# Editing a minibinder against the endoribonuclease YbeY

The starting design was an 85-residue minibinder that laid a three-stranded sheet against its target, the endoribonuclease YbeY from Rhodospirillaceae.

Target sequence: MHKTTIEVKVDYNKWYGASSEIVEVCKETILTVLNSELTPIISPSDQISILLTTDEQMGRLNKCYRGKNKPTNVLSFASGLKKVKDIPVFLGDIALGYSIALEESIKADIPFIDHIQHLLIHGCLHILGFDHENDIEAKKMENIEINILKNLGINNPYRTLLPT

Starting design: NEEELEKLREALLKKVQEKYPEYGVGNIQIILSGQHEGESLFSVRAFRADGKVAVPFFIILPSSLSIEEKAQEMYKRAVEEFSKQ

Backbone model:
Amino acid sequence: MHKTTIEVKVDYNKWYGASSEIVEVCKETILTVLNSELTPIISPSDQISILLTTDEQMGRLNKCYRGKNKPTNVLSFASGLKKVKDIPVFLGDIALGYSIALEESIKADIPFIDHIQHLLIHGCLHILGFDHENDIEAKKMENIEINILKNLGINNPYRTLLPT
Amino acid sequence: NEEELEKLREALLKKVQEKYPEYGVGNIQIILSGQHEGESLFSVRAFRADGKVAVPFFIILPSSLSIEEKAQEMYKRAVEEFSKQ
């Protein structure tokens, strides 16, 4: 079981509207990813940080990180630090943008909190070295996400919804 | 480069330990997460001496700032974050 320090910063108070326990939900979600048998084994003392912020801040982060001056739902900043056995390593940061994530959940007709947890899983997998640069990698990453979401009691977000 | 990041880390750690020893910070990590159009994005974490509780933050600074200027801006932001604890 991971003893990872998961630090959560909420710098936009509307995030508490998704859950009064949003900080603990974030921590539980990341721990579920790290404890999954489908993800790489990492040092139990490794560290991840989460920022729950505004679309404006996400735009600034996205500009500096990816060169795209626009808001996005999630950004993952892998630290690039080399792991040394038995020494805690900062693995990376995950940042979420509030309004885009909310709009996505409404359009998909899913609970906002479930969408937040999915975005966190997605971001954490990126920090752990997964990507989706081709169809095979994208499908592998999606299958891992679905499995972890199932362990949290969350429906498969990749199902096709019937138009009405 | 790595040498400049290490100098920045040392400068920031010294500022925090000297001014706010009560926070018990034993180490700091600074990662250059991106650069674009004259701005640098840093991810900063402060660790207590026992390895617990980090105060993470992102900071965007002009790339042209000196190491000491960057350390000063990071220090001001770290103090702000500590005061919210």
């Amino acid at each position: 079981m991971h003893k990872t320090t998961i630090e959560v910063k909420v710098d936009y108070n509307k995030w508490y509207g998704a859950s009064s326990e949003i900080v603990e939900v974030c921590k539980e979600t990341i721990l579920t990813v790290l404890n999954s048998e489908l993800t790489p084994i990492i040092s139990p003392s490794d560290q991840i940080s989460i920022l729950l912020t505004t679309d404006e801040q996400m735009g600034r982060l996205n500009k500096c990180y990816r060169g795209k001056n626009k808001p996005t739902n999630v950004l993952s900043f892998a630290s690039g630090l080399k792991k040394v056995k038995d020494i805690p390593v900062f693995l990376g940061d995950i940042a979420l943008g509030y309004s885009i994530a909310l709009e996505e959940s409404i359009k998909a007709d899913i609970p906002f909190i479930d969408h937040i947890q999915h975005l966190l899983i997605h971001g954490c997998l990126h920090i752990l070295g997964f990507d989706h640069e081709n169809d095979i990698e994208a499908k592998k990453m999606e299958n891992i996400e679905i499995n972890i979401l199932k362990n949290l009691g969350i429906n498969n977000p990749y199902r096709t919804l019937l138009p009405t | 480069n790595e040498e400049e990041l290490e100098k920045l880390r040392e400068a920031l750690l010294k500022k925090v330990q000297e001014k706010y020893p009560e926070y018990g910070v034993g180490n700091i990590q600074i990662i250059l997460s991106g650069q674009h159009e004259g701005e640098s994005l840093f991810s900063v974490r402060a660790f207590r001496a026992d390895g617990k509780v980090a105060v993470p933050f992102f900071i965007i600074l002009p790339s042209s700032l000196s190491i000491e200027e960057k350390a000063q801006e990071m220090y001001k932001r770290a103090v702000e974050e500590f005061s919210k604890q």

The structures and binding effects described here were all computed, and none was measured.

On one side of the sheet, binder residues H36, L41, F58 and I60 met the target helix spanning R60 to Y65, with L41 and F58 also reaching target F77. Binder I31 and R45 lay against the target's loop residue F90, and binder S43 hydrogen-bonded to target D93. Binder F47 rested on target Q47, and binder P56 on target E7 and S49. From the binder's second helix, E81 formed a salt bridge with target K9, while R77 and K84 put like charges near that lysine.

Each trial edited the binder and was compared with the reference, the best design up to that point.

## 1. Y23H and P56W

This pair was predicted to be beneficial and became the reference. On strand 3, the proline had reached target E7 and S49. The tryptophan spread across target K9, S49, I50, L51 and D93, and its backbone hydrogen-bonded to K9. A large ring and a backbone freed of proline plausibly explain the gain, since loop position 23 made no lasting contact with either side chain, though the edits were not separated.

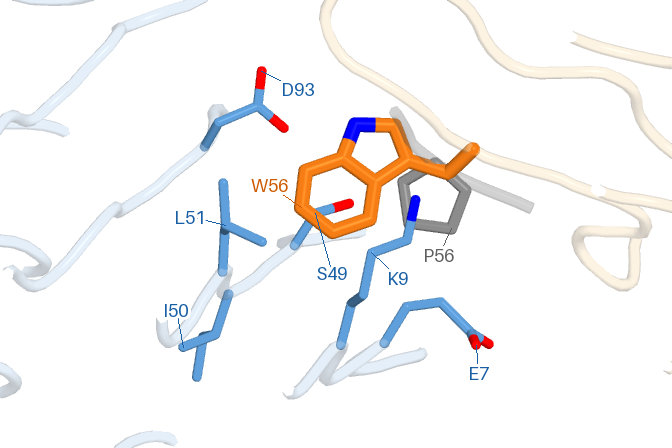
P56W beside target E7, K9, S49, I50, L51 and D93, with the old side chain gray, the new one orange and target residues blue. Throughout, dashed lines are the polar contacts of just the one model drawn; the text counts only contacts that most of the models share.

## 2. I31M, R45I and E81F

Together these were predicted to be neutral, and the reference stood. On strand 1, M31 added target F77 and S79 to the isoleucine's contact with F90. On strand 2, I45 lay against target Q47 and F90 but gave up the arginine's hydrogen bond to S49 and salt bridge with D93. F81 replaced the salt bridge to target K9 with packing. New nonpolar contact may have offset the lost polar bonds.

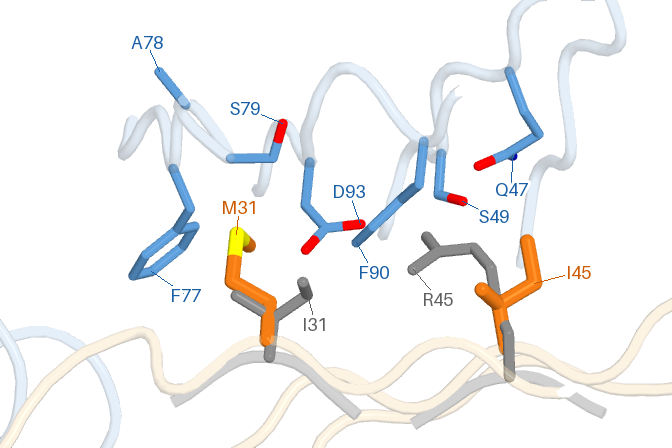
I31M and R45I with target Q47, S49, F77, S79, F90 and D93.

## 3. E39D, R45E and V53I

Predicted affinity was lower with these edits, so they were dropped. E45 kept the contacts with target S49 and F90, but put a negative charge beside D93, the arginine's former partner. That repulsion is a likely contributor. Binder D39 only grazed target C64, and loop residue I53 added target Q47 to the valine's contact with E7.

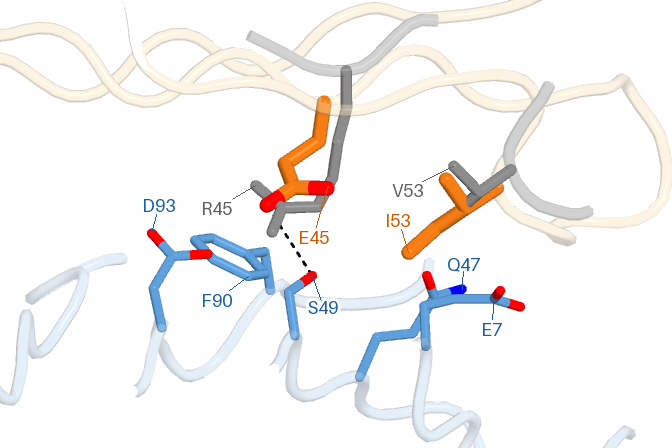
R45E and V53I near target E7, Q47, S49, F90 and D93.

## 4. S33L and F58L

The calculation favored this pair, and both edits were carried forward. The serine on strand 1 had touched target F77, whereas L33 reached Y65 as well, a sensible setting for a hydrophobic side chain. On strand 3, L58 kept target L61 but lost the phenylalanine's contacts with L51, F77 and D93. Binder I60 gained L61, and binder Q35 lost a backbone hydrogen bond to target C64. Better filling near the aromatic rings may have outweighed the losses.

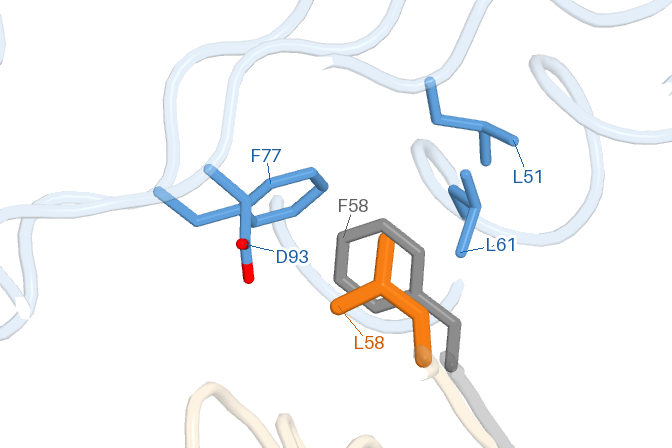
F58L among target L51, L61, F77 and D93.

## 5. R45L and E81Q

These edits were predicted to be deleterious and were discarded. L45 touched target Q47 and F90 without the arginine's bonds to S49 and D93, and Q81 only brushed target K9, its salt bridge gone. Trial 2 had tolerated similar losses, but perhaps had more new packing to compensate.

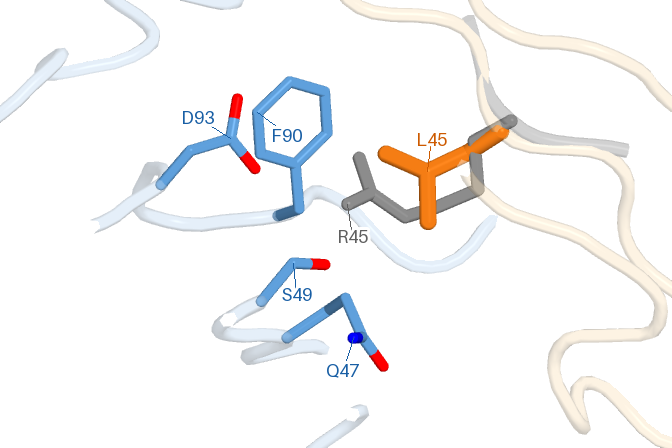
R45L alongside target Q47, S49, F90 and D93.

## 6. G34M, L41M and F57D

Predicted affinity was far lower, and the reference was retained. Binder M34 reached target Y65, M41 kept the leucine's contacts with L61, C64 and F77, and D57 gained a salt bridge with K9. However, binder L33 lost target Y65, and binder H36 and E37 both lost target K63. Replacing the glycine may have disturbed the end of strand 1, and aspartate is a poor strand former, but neither cause was isolated.

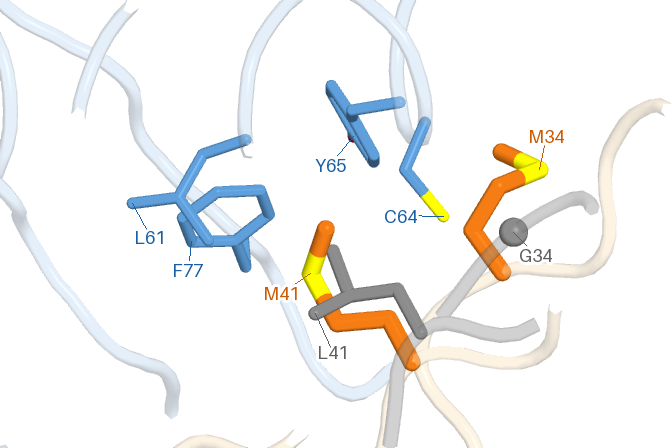
L41M and G34M facing target L61, C64, Y65 and F77.

## 7. E39L, S40G and D50Q

The calculation disfavored this set, which was not kept. On strand 2, L39 settled against target C64, which the glutamate had only skimmed, while G40 lost the serine's marginal contact with it. Binder loop position 50 stayed off the target. The contacts do not explain the drop, although glycine may have loosened the strand.

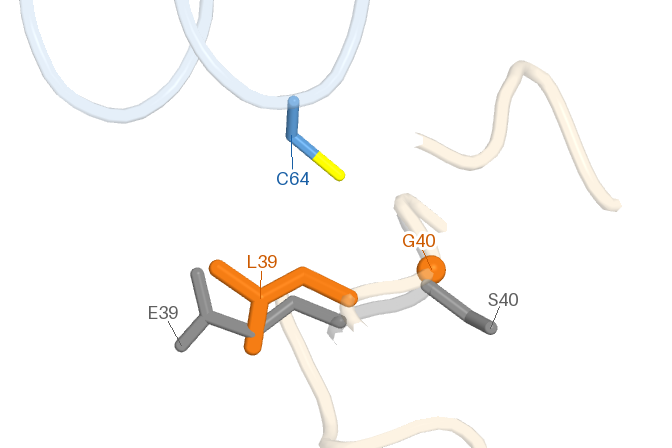
E39L and S40G next to target C64.

## 8. K52S

Alone, K52S was predicted to be neutral and was not adopted. Neither side chain at this loop position made lasting contact with the target, so the lysine's charge appeared dispensable.

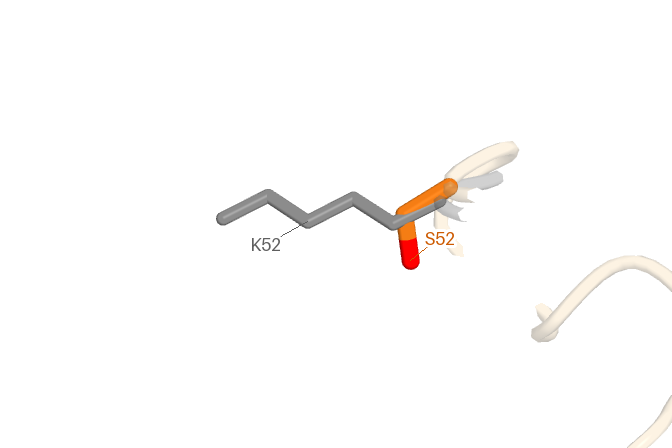
K52S, with no target residue close enough to be drawn.

## 9. I31V, R45W and D50A

Predicted affinity was essentially unchanged, leaving the reference in place. W45 covered target E7, Q47, I48, S49 and F90 and hydrogen-bonded to D93, replacing the arginine's salt bridge and its bond to S49. Binder V31 added target S79 to L81 and F90, while A50 remained out of contact. Binder Q29 also gained hydrogen bonds to the target backbone at P88 and F90. The broader interface may only have repaid the loss of the arginine.

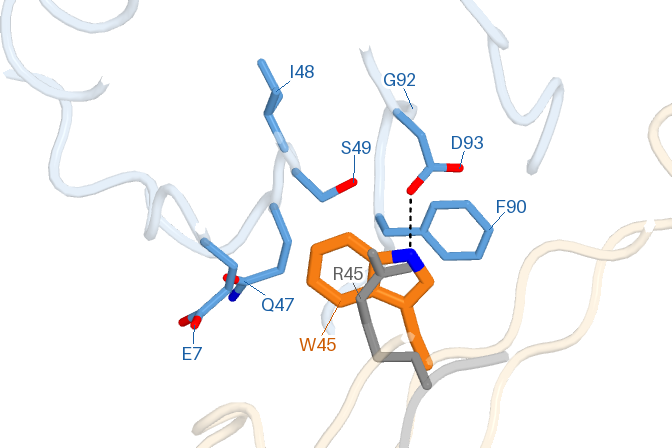
R45W amid target E7, Q47, I48, S49, F90, G92 and D93.

## 10. E2K and Q35E

The calculation was indifferent to this pair, and neither edit was kept. Binder position 2, on the first helix, stayed clear of the target, and position 35 only grazed target C64 as either glutamine or glutamate. Neither new charge found a partner on the target.

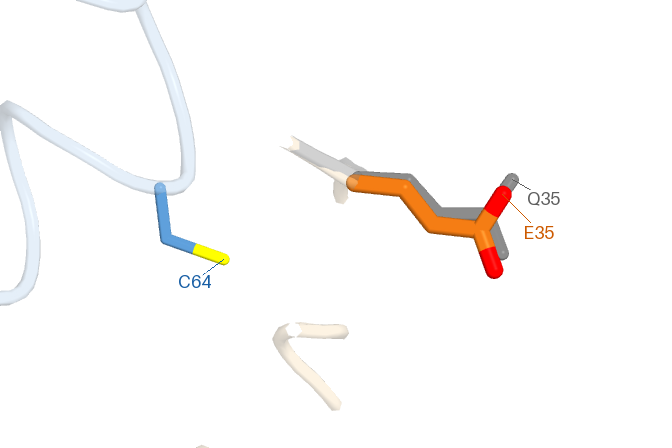
Q35E close to target C64.

## 11. F47Y

This single edit was predicted to be beneficial and entered the reference. The phenylalanine on strand 2 had simply rested against target Q47, whereas the tyrosine hydrogen-bonded to it. Binder R45 also bonded to Q47 and gave up its salt bridge with D93, while binder L41 gained target Y65 and binder L58 gained D93. The added hydroxyl probably suited the glutamine's polar amide better than a bare ring did.

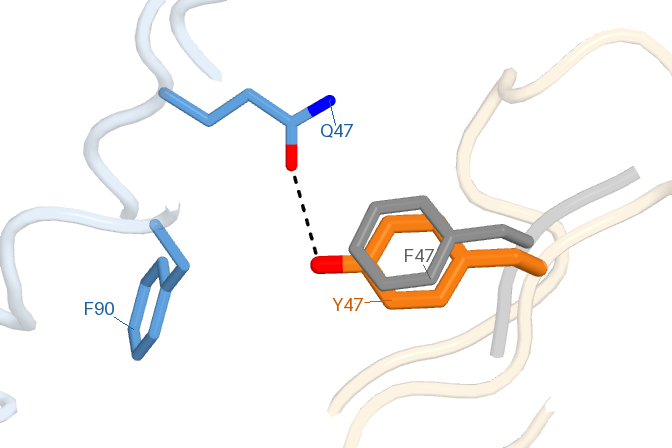
F47Y with target Q47 and F90.

## 12. V53M, F57D and E81K

These were disfavored by the calculation and set aside. Binder M53 added target Q47 to its contact with E7. D57 again formed a salt bridge with target K9, but K81 lost the glutamate's bridge and left the interface. Moving the acid from helix to strand may have been a poor exchange, particularly as it cost the aromatic ring at 57.

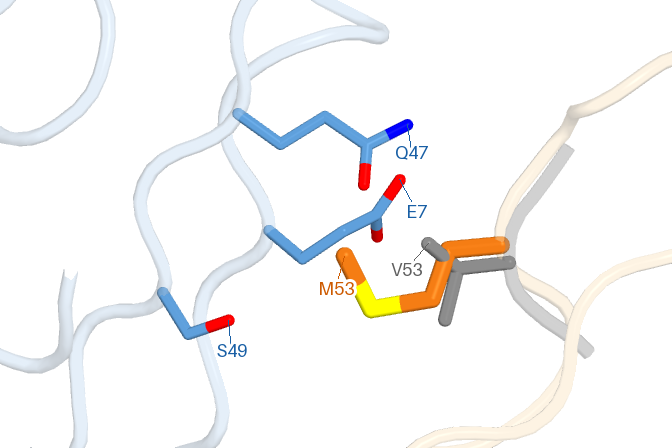
V53M near target E7, Q47 and S49.

## 13. A46F

Predicted affinity stayed about the same, and the alanine was retained. Although it sits between interface residues R45 and Y47 of the binder, position 46 made no lasting target contact before or after. Side chains alternate along a strand, so this one presumably pointed away.

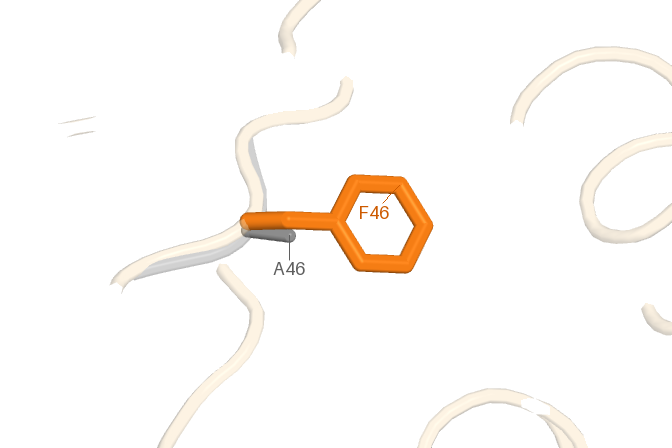
A46F, with no target residue within drawing range.

## 14. L33K and F57Y

The pair was predicted to be deleterious and was not carried forward. K33 kept the contacts with target Y65 and F77 and added hydrogen bonds to the backbone of F77 and A78. Y57, like the phenylalanine, hardly reached target K9, and binder L58 lost target D93. Partly burying a charge at 33 may have cost more than the new bonds returned.

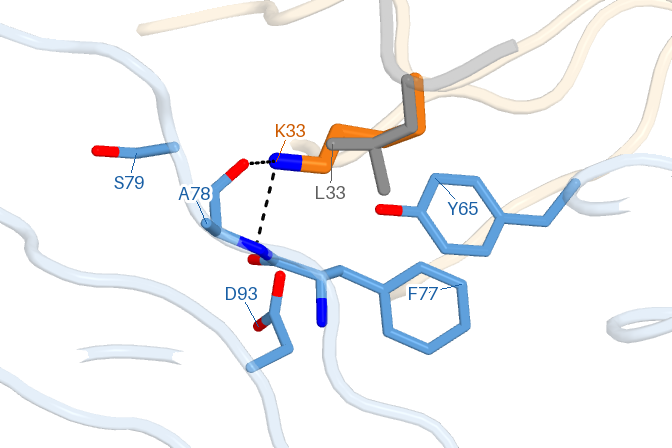
L33K among target Y65, F77, A78, S79 and D93.

## 15. Q29N, Y47H and L58V

The calculation strongly disfavored these edits, so the reference held. N29 lost the glutamine's faint contact with target L81 and F90. H47 still hydrogen-bonded to target Q47, but binder R45 switched from Q47 back to D93. Where the leucine had met target L61, F77 and D93, V58 only skimmed L51, L61 and D93. All three side chains shrank, and underfilling at 58 is a plausible part of the loss.

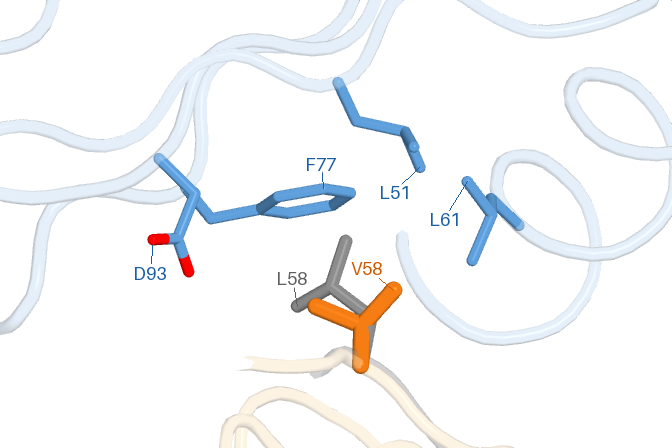
L58V opposite target L51, L61, F77 and D93.

## 16. E39I and K84Q

Predicted affinity was lower, and both edits were dropped. I39 made closer contact with target C64, as leucine had, while helix position 84 was off the target before and after. Binder H36 traded target K63 for R66, binder L41 lost Y65, and binder Q35 regained its backbone bond to C64. This rearrangement along the target helix may have been a net cost.

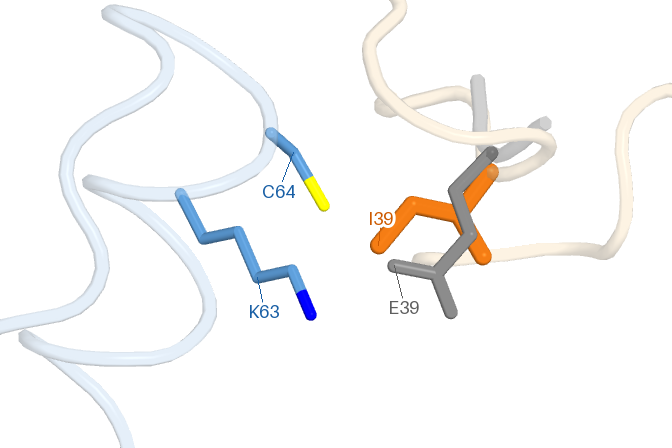
E39I beside target K63 and C64.

## 17. Q29L, K52S and S64A

This set was favored by the calculation and became the reference. On strand 1, L29 nestled against target L81 and F90, hydrophobic loop residues that the glutamine had scarcely reached. Binder loop positions 52 and 64 remained out of contact. Since K52S had been neutral alone, the leucine is the likeliest source of the gain, though S64A cannot be excluded.

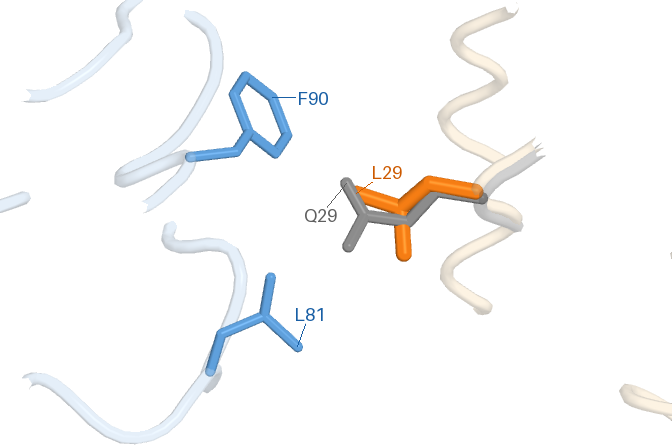
Q29L against target L81 and F90.

## 18. L33Y and E39D

These edits were predicted to be neutral and were not adopted. Y33 kept target Y65 and F77, and added hydrogen bonds to D93 and to the backbone of F77 and D93. Meanwhile binder L41 lost Y65 and binder L58 lost F77, so the larger ring may have gained at its neighbors' expense. D39, like the glutamate, only brushed target C64.

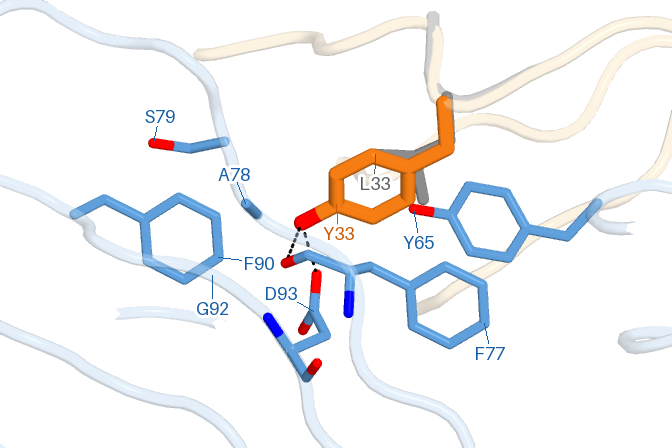
L33Y surrounded by target Y65, F77, A78, S79, F90, G92 and D93.

## The final design

The best design came from trial 17 and carried Y23H, Q29L, S33L, F47Y, K52S, P56W, F58L and S64A. Its predicted affinity was far higher than that of the start, and its interface was modelled with confidence.

Final design: NEEELEKLREALLKKVQEKYPEHGVGNILIILLGQHEGESLFSVRAYRADGSVAVWFLIILPSALSIEEKAQEMYKRAVEEFSKQ

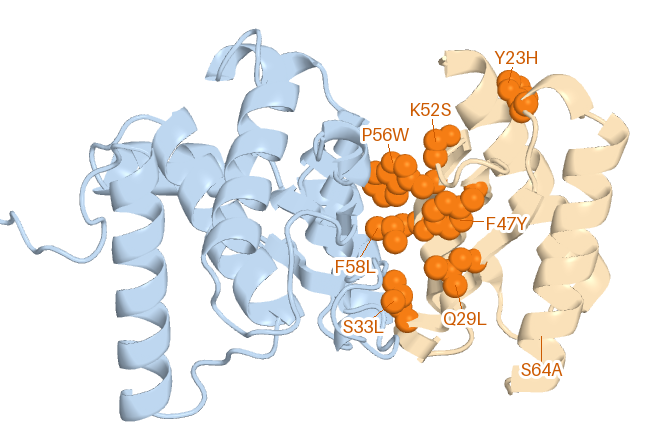
The final complex, with the target pale blue, the binder pale orange and side chains that differ from the start as orange spheres.

## What this target wants from a binder

The predictions favor a sheet with a largely hydrophobic face. Binder L29 and I31 covered the target's loop around L81 and F90, while L33, L41, L58 and I60 filled the surface formed by target L61, C64, Y65 and F77. A large aromatic at binder position 56 suited the target strands around K9 and S49 to L51.

They also favor polar groups with specific partners, most clearly binder Y47 with target Q47, the only gain traced to a single edit. The final design also paired binder R45 with target Q47 and S49, S43 with D93, E37 with K63, and E81 with K9. Position 45 accepted isoleucine or tryptophan in some combinations, without improvement.

The changes to avoid are less certain, because they came in groups. The predictions disfavored sets that put an acid at binder position 45, lysine at 33, valine at 58, methionine at 34, or glutamine or lysine at 81. The same held for larger side chains at 53, hydrophobic ones at 39, and either replacement of F57. Extra contacts often brought no predicted gain, especially when neighboring residues lost theirs.